# Antibody Fv variants against bifunctional coenzyme PQQ synthesis protein C/D

The target is bifunctional coenzyme PQQ synthesis protein C/D from Pseudonocardiaceae.

Target sequence: MAKPKLRTGVRLTYDRTRETHVLLFPEGVLVPNATAAAVLGLCDGEATVEEITASLGERYSGVRTQEVVALLEKLADRQVVRWT

Starting Fv, numbered sequentially along each chain: VH: QVQLVQSGAEVKKPGASVKVSCKASGYSFLDSSFNWVRQAPRQGLEWMGMIDPDDGSTRYAQKFKDRVTMTRDTSTSTVYMELSSLRSEDTAVYYCARRIAKPEGGRIEVYWGQGTLVTVSS VL: DIVMTQTPLSLSVTPGQPASISCRSSESLLGDEEMLGLYWYLHKPGQPPQLLIYLVSNLDSGVPDRFSGSGSGTDFTLKISRVEAEDVGVYYCMQTVEFPYTFGGGTKVEIK

Predicted structure:
């Protein structure tokens, strides 16, 4: 039922210097690994964690809902993601 | 263009409360958090907490958690910091500050209010 | 809480000479994801703090290129290649990697 959403002012953007996506927010820059970037790209306030996990399972083997939840809880504690 | 304008200096007695305002302009009010930082005389900078104006959520430094309340009023683009049970060691200049991330070039800009002197004396 | 320890506490520098300020964190500012949340401020009497460097090594607009920042993990450095009179003040590092955000204790720079 929980639907993660990037907080206002947080942007997932491509950094050409690093040749990868970065999460840019007022407090800093976070360089996610590929799985984390894919999770964050689906955090629009409309997909549930289960739906995000299923979508990732189409691209990545071994993605578990518990790992997606753990990532999102860490980002929520950092005020990067919120639950809707 | 980005501006943070704080309320004026205050003199308070121990045990009272103070509420400092910070009015924002020149950038979307909801699109970045506001931080409160203070500096007591001859002391370093001390982070007190922050508020996300979008949902009103807050994080406080443990030292202040029981005495500080940060709020916002979206209709006036203003955030507030209220500190209760004032002590003489709460005498300080209180600043609001705002970090703004600019996606183009990955820049971060930081804006500060002018500061509000709060003096706590008996 | 992450403690930020600055050294030295003060510097007295002959104009035109270099200066170096160290900031060490009690915990690594790197996690499983690389996080760049280390800032340098200059605070002069009667003014709000002035941002010098954001995200470890990036100069804020208008900051002279005689300033530079570097480091990772627990060890971060601000360097001034040639100290000038306008560089006088107290320098602070600040981490924004985890709550509560914390400042270093400050390094006072003055001209001798």
């Amino acid at each position: 039922m929980a639907k993660p959403k990037l907080r206002t002012g947080v942007r997932l953007t491509y950094d050409r210097t690093r040749e990868t996506h970065v999460l840019l927010f007022p407090e800093g820059v976070l360089v996610p690994n590929a799985t984390a970037a894919a999770v964050l790209g689906l955090c629009d306030g409309e997909a549930t964690v289960e739906e995000i996990t299923a979508s990732l399972g189409e691209r990545y083997s071994g993605v578990r809902t518990q790992e997606v939840v753990a990532l999102l809880e860490k980002l929520a504690d950092r005020q990067v993601v919120r639950w809707t | 263009q980005v501006q943070l304008v704080q309320s004026g200096a205050e003199v308070k007695k121990p045990g009272a409360s103070v509420k400092v305002s910070c009015k924002a302009s020149g950038y979307s009010f909801l699109d970045s958090s506001f931080n409160w930082v203070r500096q007591a005389p001859r002391q370093g900078l001390e982070w007190m907490g922050m508020i996300d104006p979008d949902d009103g959520s807050t994080r406080y430094a443990q030292k202040f958690k029981d005495r500080v309340t940060m709020t916002r009023d979206t209709s006036t683009s203003t955030v507030y910091m209220e500190l209760s049970s004032l002590r003489s060691e709460d005498t300080a200049v209180y600043y609001c500050a705002r970090r703004i991330a600019k996606p183009e070039g990955g820049r971060i800009e930081v804006y500060w209010g002018q500061g509000t002197l709060v003096t706590v004396s008996s | 809480d992450i403690v930020m320890t600055q050294t030295p506490l003060s510097l007295s520098v002959t104009p035109g000479q270099p200066a170096s300020i160290s900031c060490r964190s009690s915990e690594s500012l790197l996690g499983d994801e690389e996080m760049l949340g280390l800032y340098w401020y200059l605070h002069k009497p009667g003014q709000p703090p002035q941002l010098l460097i954001y995200l470890v090594s990036n100069l804020d607009s208008g900051v002279p290129d005689r300033f530079s920042g570097s480091g990772s993990g627990t060890d971060f450095t601000l360097k001034i290649s040639r100290v000038e009179a306008e560089d006088v003040g107290v320098y602070y590092c600040m981490q924004t990697v985890e709550f509560p955000y914390t400042f270093g204790g400050g390094t006072k720079v003055e001209i001798k």

All structures and changes in binding described here are predicted, not measured.

## The heavy-chain loops and target L24 to G28

The likely effect of heavy-chain S32R is that binding gets weaker. The serine, in CDR-H1, only grazes target P26. Arginine may be too large for that spot, but this candidate cannot be placed reliably on the target, so the cause is uncertain. The starting design remains the parent.

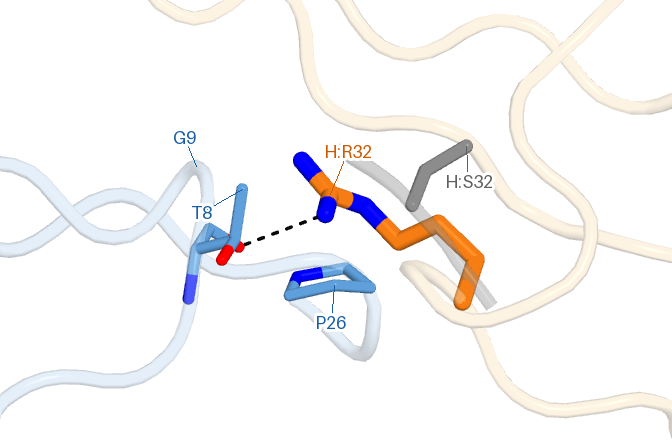
Heavy-chain S32R near target T8, G9 and P26, with the old side chain gray, the new one orange and target residues blue. Throughout, dashed lines are the polar contacts of just the one model drawn; the text counts only contacts that most of the models share.

For heavy-chain D31E/G106I/I108Y, the prediction is that binding is sharply up. In CDR-H3, I108 rests against target G28, whereas the tyrosine spreads over target L24, P26 and G28 and hydrogen-bonds to the backbone of F25 and G28. Heavy-chain G106 hardly reaches target L24, while isoleucine there meets target D15. In CDR-H1, E31 sits more loosely on target T8 than the aspartate does.

The larger CDR-H3 side chains probably supply the gain by covering more of the target, though no replacement is tested alone. This candidate becomes the parent.

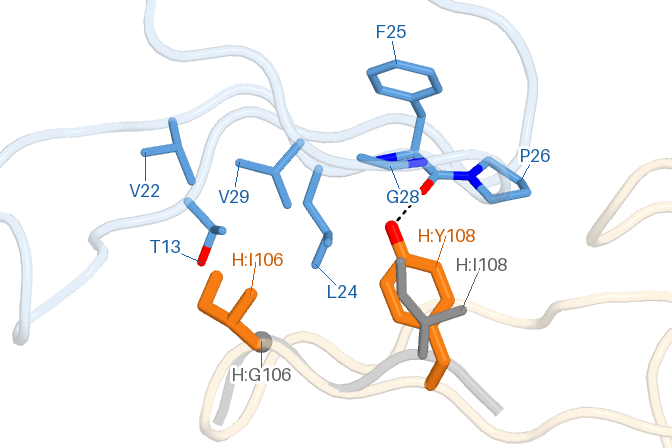
Heavy-chain I108Y and G106I with target V22, L24, F25, P26 and G28.

Heavy-chain R59L/R99M/Y108L brings a large predicted loss of affinity. In CDR-H2, R59 forms a salt bridge with target D77, bonds to its backbone and leans on target Q79; leucine keeps just a faint touch on Q79. Heavy-chain M99 trades the arginine's hydrogen bond to the target P26 backbone for nonpolar contact, and heavy-chain L108 merely brushes target F25. None of the new side chains can make the old hydrogen bonds, which plausibly explains the combined cost.

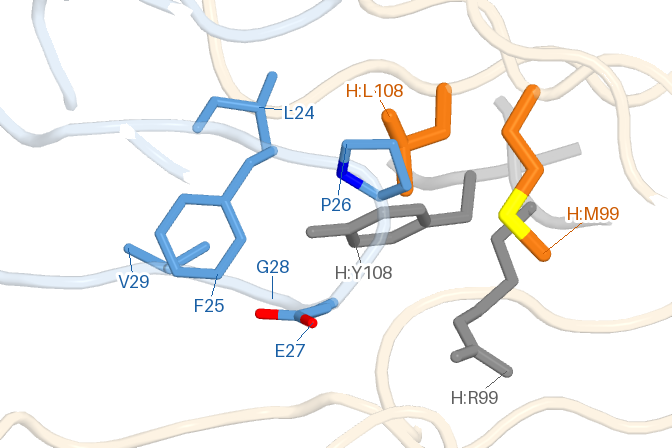
Heavy-chain Y108L and R99M beside the target stretch from L24 to V29.

With heavy-chain Y108L and light-chain E34M/Y39R, the modelled association seems to deteriorate badly. Leucine again gives up the tyrosine's backbone bonds and close fit. In CDR-L1, M34 still touches target V31 but lacks the main-chain hydrogen bond of E34, and R39 loses the bond from Y39 to the backbone of target E27. Both chains thus loosen their hold on the target backbone, and the blame cannot be divided.

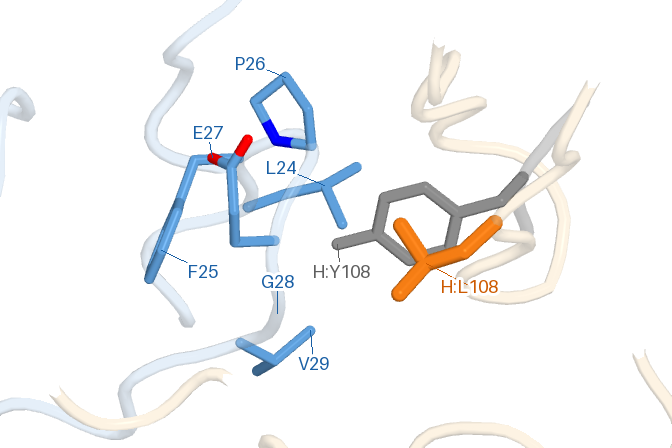
Heavy-chain Y108L with target L24, F25, P26 and G28.

## Around the target helix at K74 and D77

Heavy-chain R59K/A101T with light-chain D32E is likely a setback. Heavy-chain K59 stays against target Q79 but loses the salt bridge and backbone bond to D77. Heavy-chain T101, like the alanine, bonds to target R11 and touches L24, while light-chain E32 turns a marginal contact with target K74 into a salt bridge. One reading is that the new bridge cannot repay the loss of arginine's longer, forked hydrogen-bond donor. The parent stays.

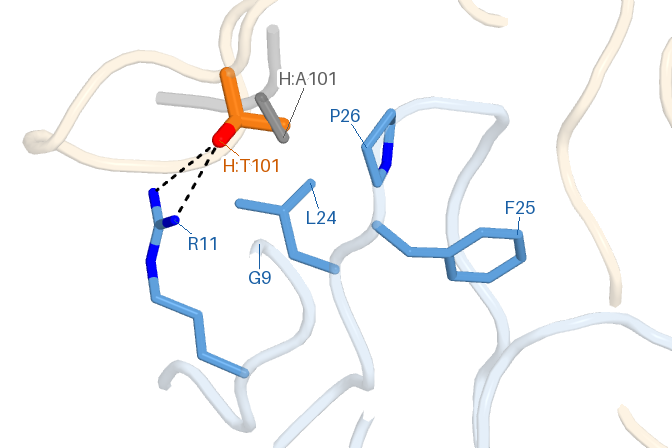
Heavy-chain A101T among target R11, L24, F25 and P26.

The expected effect of light-chain E33M is that binding gets neither stronger nor weaker. This CDR-L1 glutamate lies against target L30, and methionine lies against target V31 and P32 instead. That looks like an even exchange of neighbouring surfaces, and it is not carried forward.

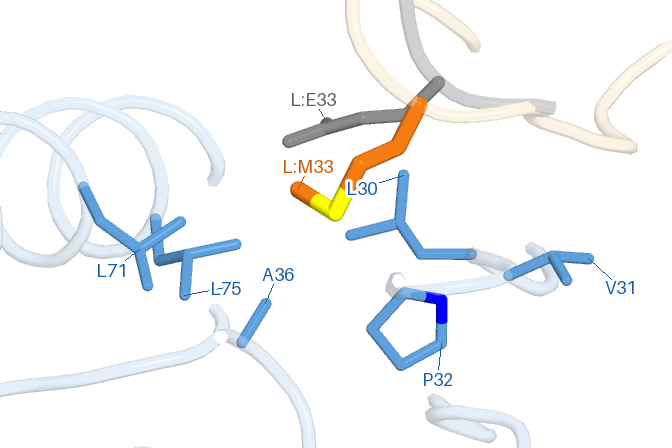
Light-chain E33M near target L30, V31 and P32.

## Where both chains meet target E27

For heavy-chain R99F, the computed call is that binding is up. The CDR-H3 arginine hydrogen-bonds to the backbone of target P26; phenylalanine gives that up and settles against target E27. Elsewhere, heavy-chain Y108 gains target V29 and the light-chain V97 backbone bonds to target R78, although heavy-chain A101 and Y108 draw away from target L24. A rigid ring may fill this space better than a flexible, charged side chain. R99F joins the parent.

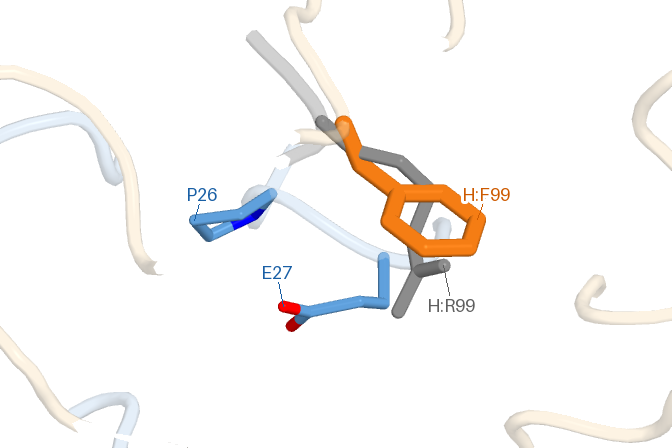
Heavy-chain R99F beside target P26 and E27.

The predicted outcome of light-chain T96L is a large loss of affinity. The CDR-L3 threonine both touches target E27 and hydrogen-bonds to its backbone. Leucine preserves the touch but has no hydroxyl, and the bond disappears, as do those from heavy-chain S33 to target E27 and heavy-chain S57 to target Q79. The site appears to need a small polar residue, with extra bulk perhaps disturbing the heavy chain's fit too.

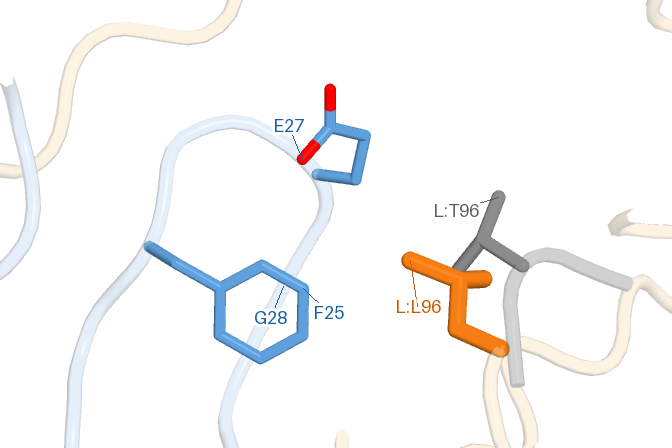
Light-chain T96L with target F25, E27 and G28.

## The flanks, from target T8 to Q79

With heavy-chain L30D/I106G and light-chain F99Y, the modelled association seems to deteriorate greatly. Heavy-chain position 30 skims target T8 as either residue, and either ring at light-chain 99 lies against target R78 and Q79. The conspicuous change is at heavy-chain 106, where isoleucine covers target D15, V22 and L24 and glycine holds no lasting contact. Uncovering that largely hydrophobic patch is a reasonable, if unproven, explanation.

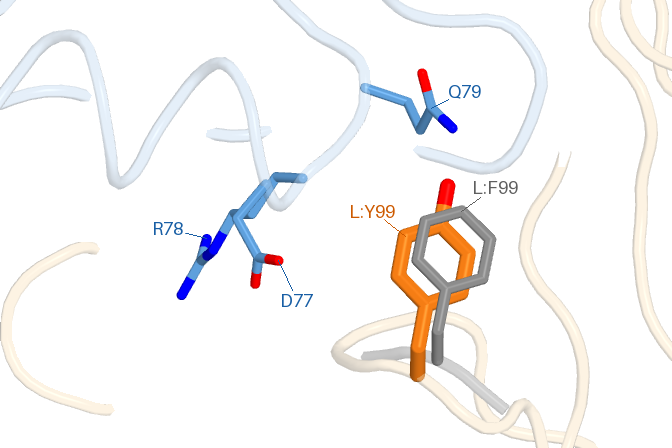
Light-chain F99Y beside target D77, R78 and Q79.

Heavy-chain E31R is likely a wash. Glutamate rests on target T8, while arginine makes only glancing contact with target T8 and G9. That a charge reversal matters so little suggests this CDR-H1 side chain contributes little. The parent keeps its glutamate.

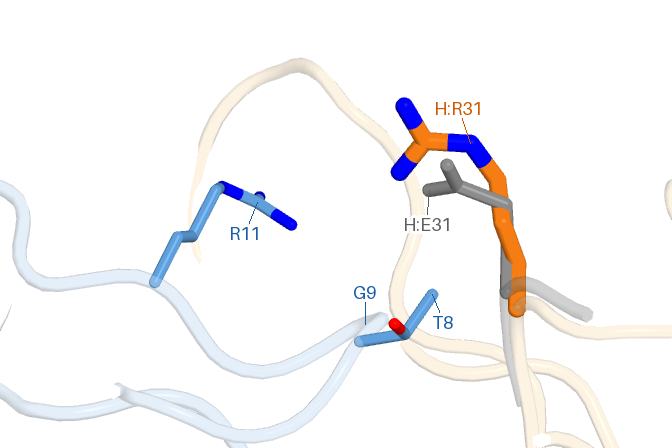
Heavy-chain E31R near target T8, G9 and R11.

The expected effect of heavy-chain G105N/Y108P with light-chain E33F is weaker binding. Heavy-chain 105 stays on the fringe of target L24. Proline at heavy-chain 108 loses the bonds to the target F25 and G28 backbone and retains only slight contact with P26. Light-chain F33 keeps target L30 and exchanges a salt bridge with K74 for hydrophobic contact with L71. The missing tyrosine is the natural suspect, although it is not isolated here.

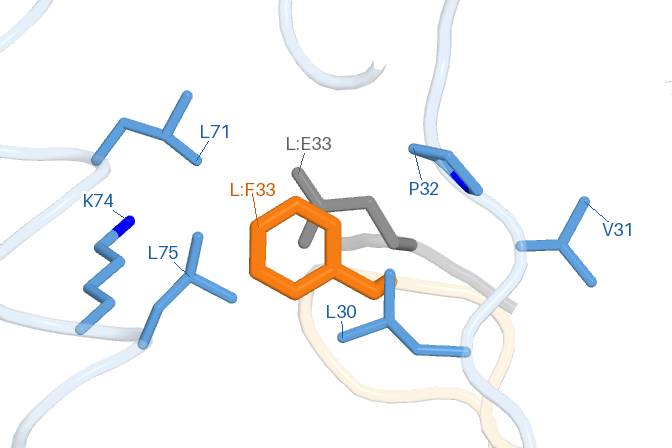
Light-chain E33F among target L30, L71 and K74.

For heavy-chain E31H/R59Y with light-chain Y39N, predicted binding is far down. Heavy-chain H31 adds target G9 to the existing T8 contact. However, heavy-chain Y59 loses the bond to the target D77 backbone and scarcely reaches Q79, and light-chain N39 falls out of stable contact, whereas Y39 touches target E27 and bonds to its backbone. Both newcomers can donate hydrogen bonds, so reach and geometry probably matter as much as polarity. The parent is unchanged.

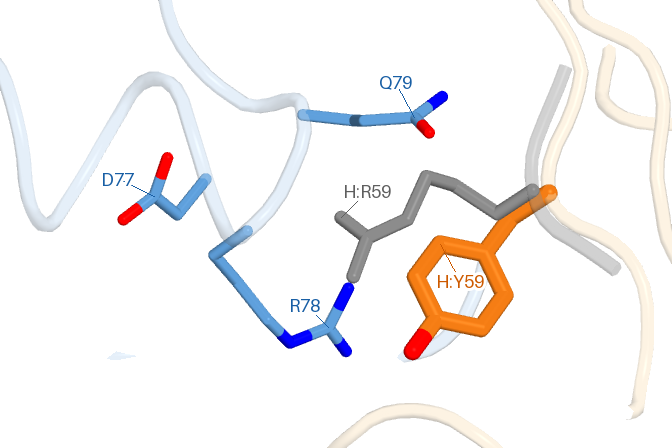
Heavy-chain R59Y with target D77, R78 and Q79.

## Loop contacts at target R78, V29 and R11

Light-chain F99Y on its own gives essentially no predicted change in affinity. The CDR-L3 ring still lies against target R78 and Q79, and tyrosine adds a hydrogen bond to R78, which may only replace one to water. It is not retained, but it suggests that the earlier loss with this replacement comes from its companions, heavy-chain L30D/I106G.

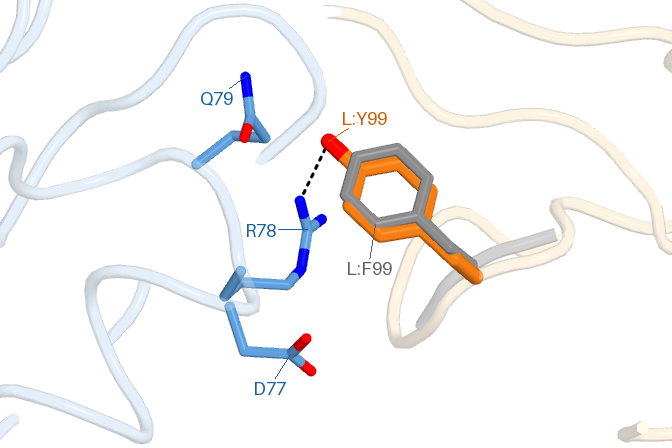
Light-chain F99Y against target R78 and Q79.

With light-chain L36Y, the modelled association seems to hold. The CDR-L1 side chain shifts its contact from target V29 to V31, while the main-chain hydrogen bond to V29 survives. That preserved backbone pairing may be why the position tolerates a larger residue. The parent keeps leucine.

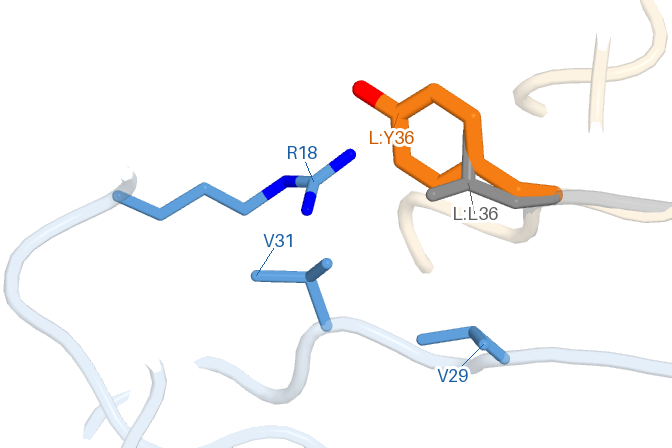
Light-chain L36Y near target R18, V29 and V31.

Heavy-chain P103Y is likely neutral. The CDR-H3 proline lightly brushes target R11, and tyrosine makes fuller contact with it. The contacts do not explain why this brings no benefit, and the replacement is left out.

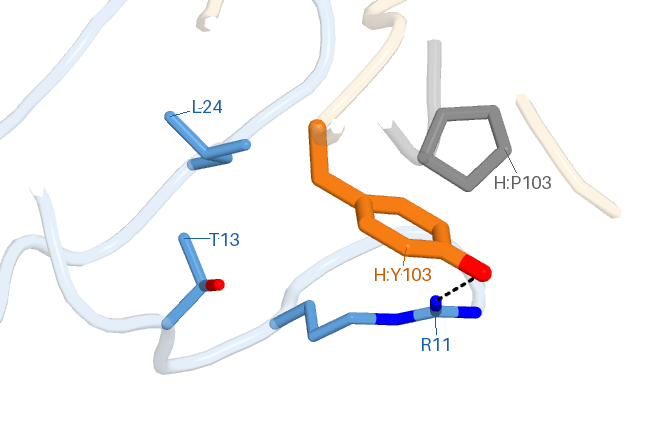
Heavy-chain P103Y with target R11, T13 and L24.

## The whole interface

The best design carries heavy-chain D31E/R99F/G106I/I108Y with an unchanged light chain, and is predicted to bind far better than the start.

Final sequence: VH: QVQLVQSGAEVKKPGASVKVSCKASGYSFLESSFNWVRQAPRQGLEWMGMIDPDDGSTRYAQKFKDRVTMTRDTSTSTVYMELSSLRSEDTAVYYCARFIAKPEGIRYEVYWGQGTLVTVSS VL: DIVMTQTPLSLSVTPGQPASISCRSSESLLGDEEMLGLYWYLHKPGQPPQLLIYLVSNLDSGVPDRFSGSGSGTDFTLKISRVEAEDVGVYYCMQTVEFPYTFGGGTKVEIK

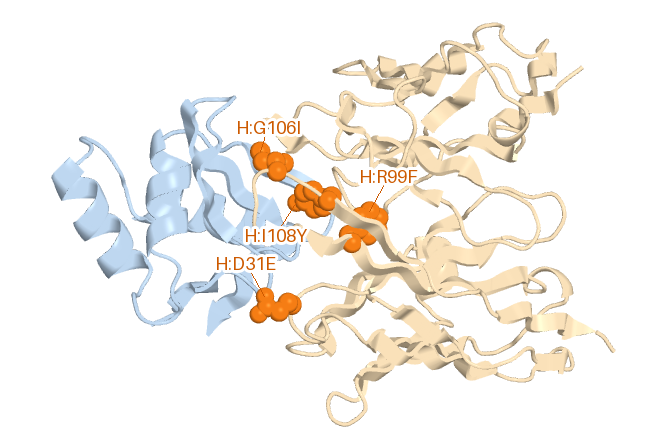
The final complex, with the target pale blue, the binder pale orange and heavy-chain D31E/R99F/G106I/I108Y as orange spheres.

The predictions favor a binder that surrounds target L24 to V31 and hydrogen-bonds to its backbone. In the heavy chain, that means tyrosine at 108, phenylalanine at 99 against target E27, and a hydrophobic side chain such as isoleucine at 106 over target V22 and L24. In the light chain, it means the small, polar T96 and the longer Y39 bonding to the target E27 backbone, while positions 34 and 36 pair through their main chains with target V31 and V29.

On the flanks, the favored design keeps heavy-chain R59 for target D77 and Q79, and an aromatic ring at light-chain 99 for target R78. Heavy-chain D52 and D55 form salt bridges with target R7, though no candidate tests them.

Heavy-chain 31 and 103 and light-chain 33 and 36 accept the single replacements tried without predicted gain. The clearest things to avoid are arginine at heavy-chain 32 and leucine at light-chain 96. Replacing heavy-chain R59, I106 or Y108, or light-chain Y39, also looks unfavorable, although that evidence comes only from combined replacements.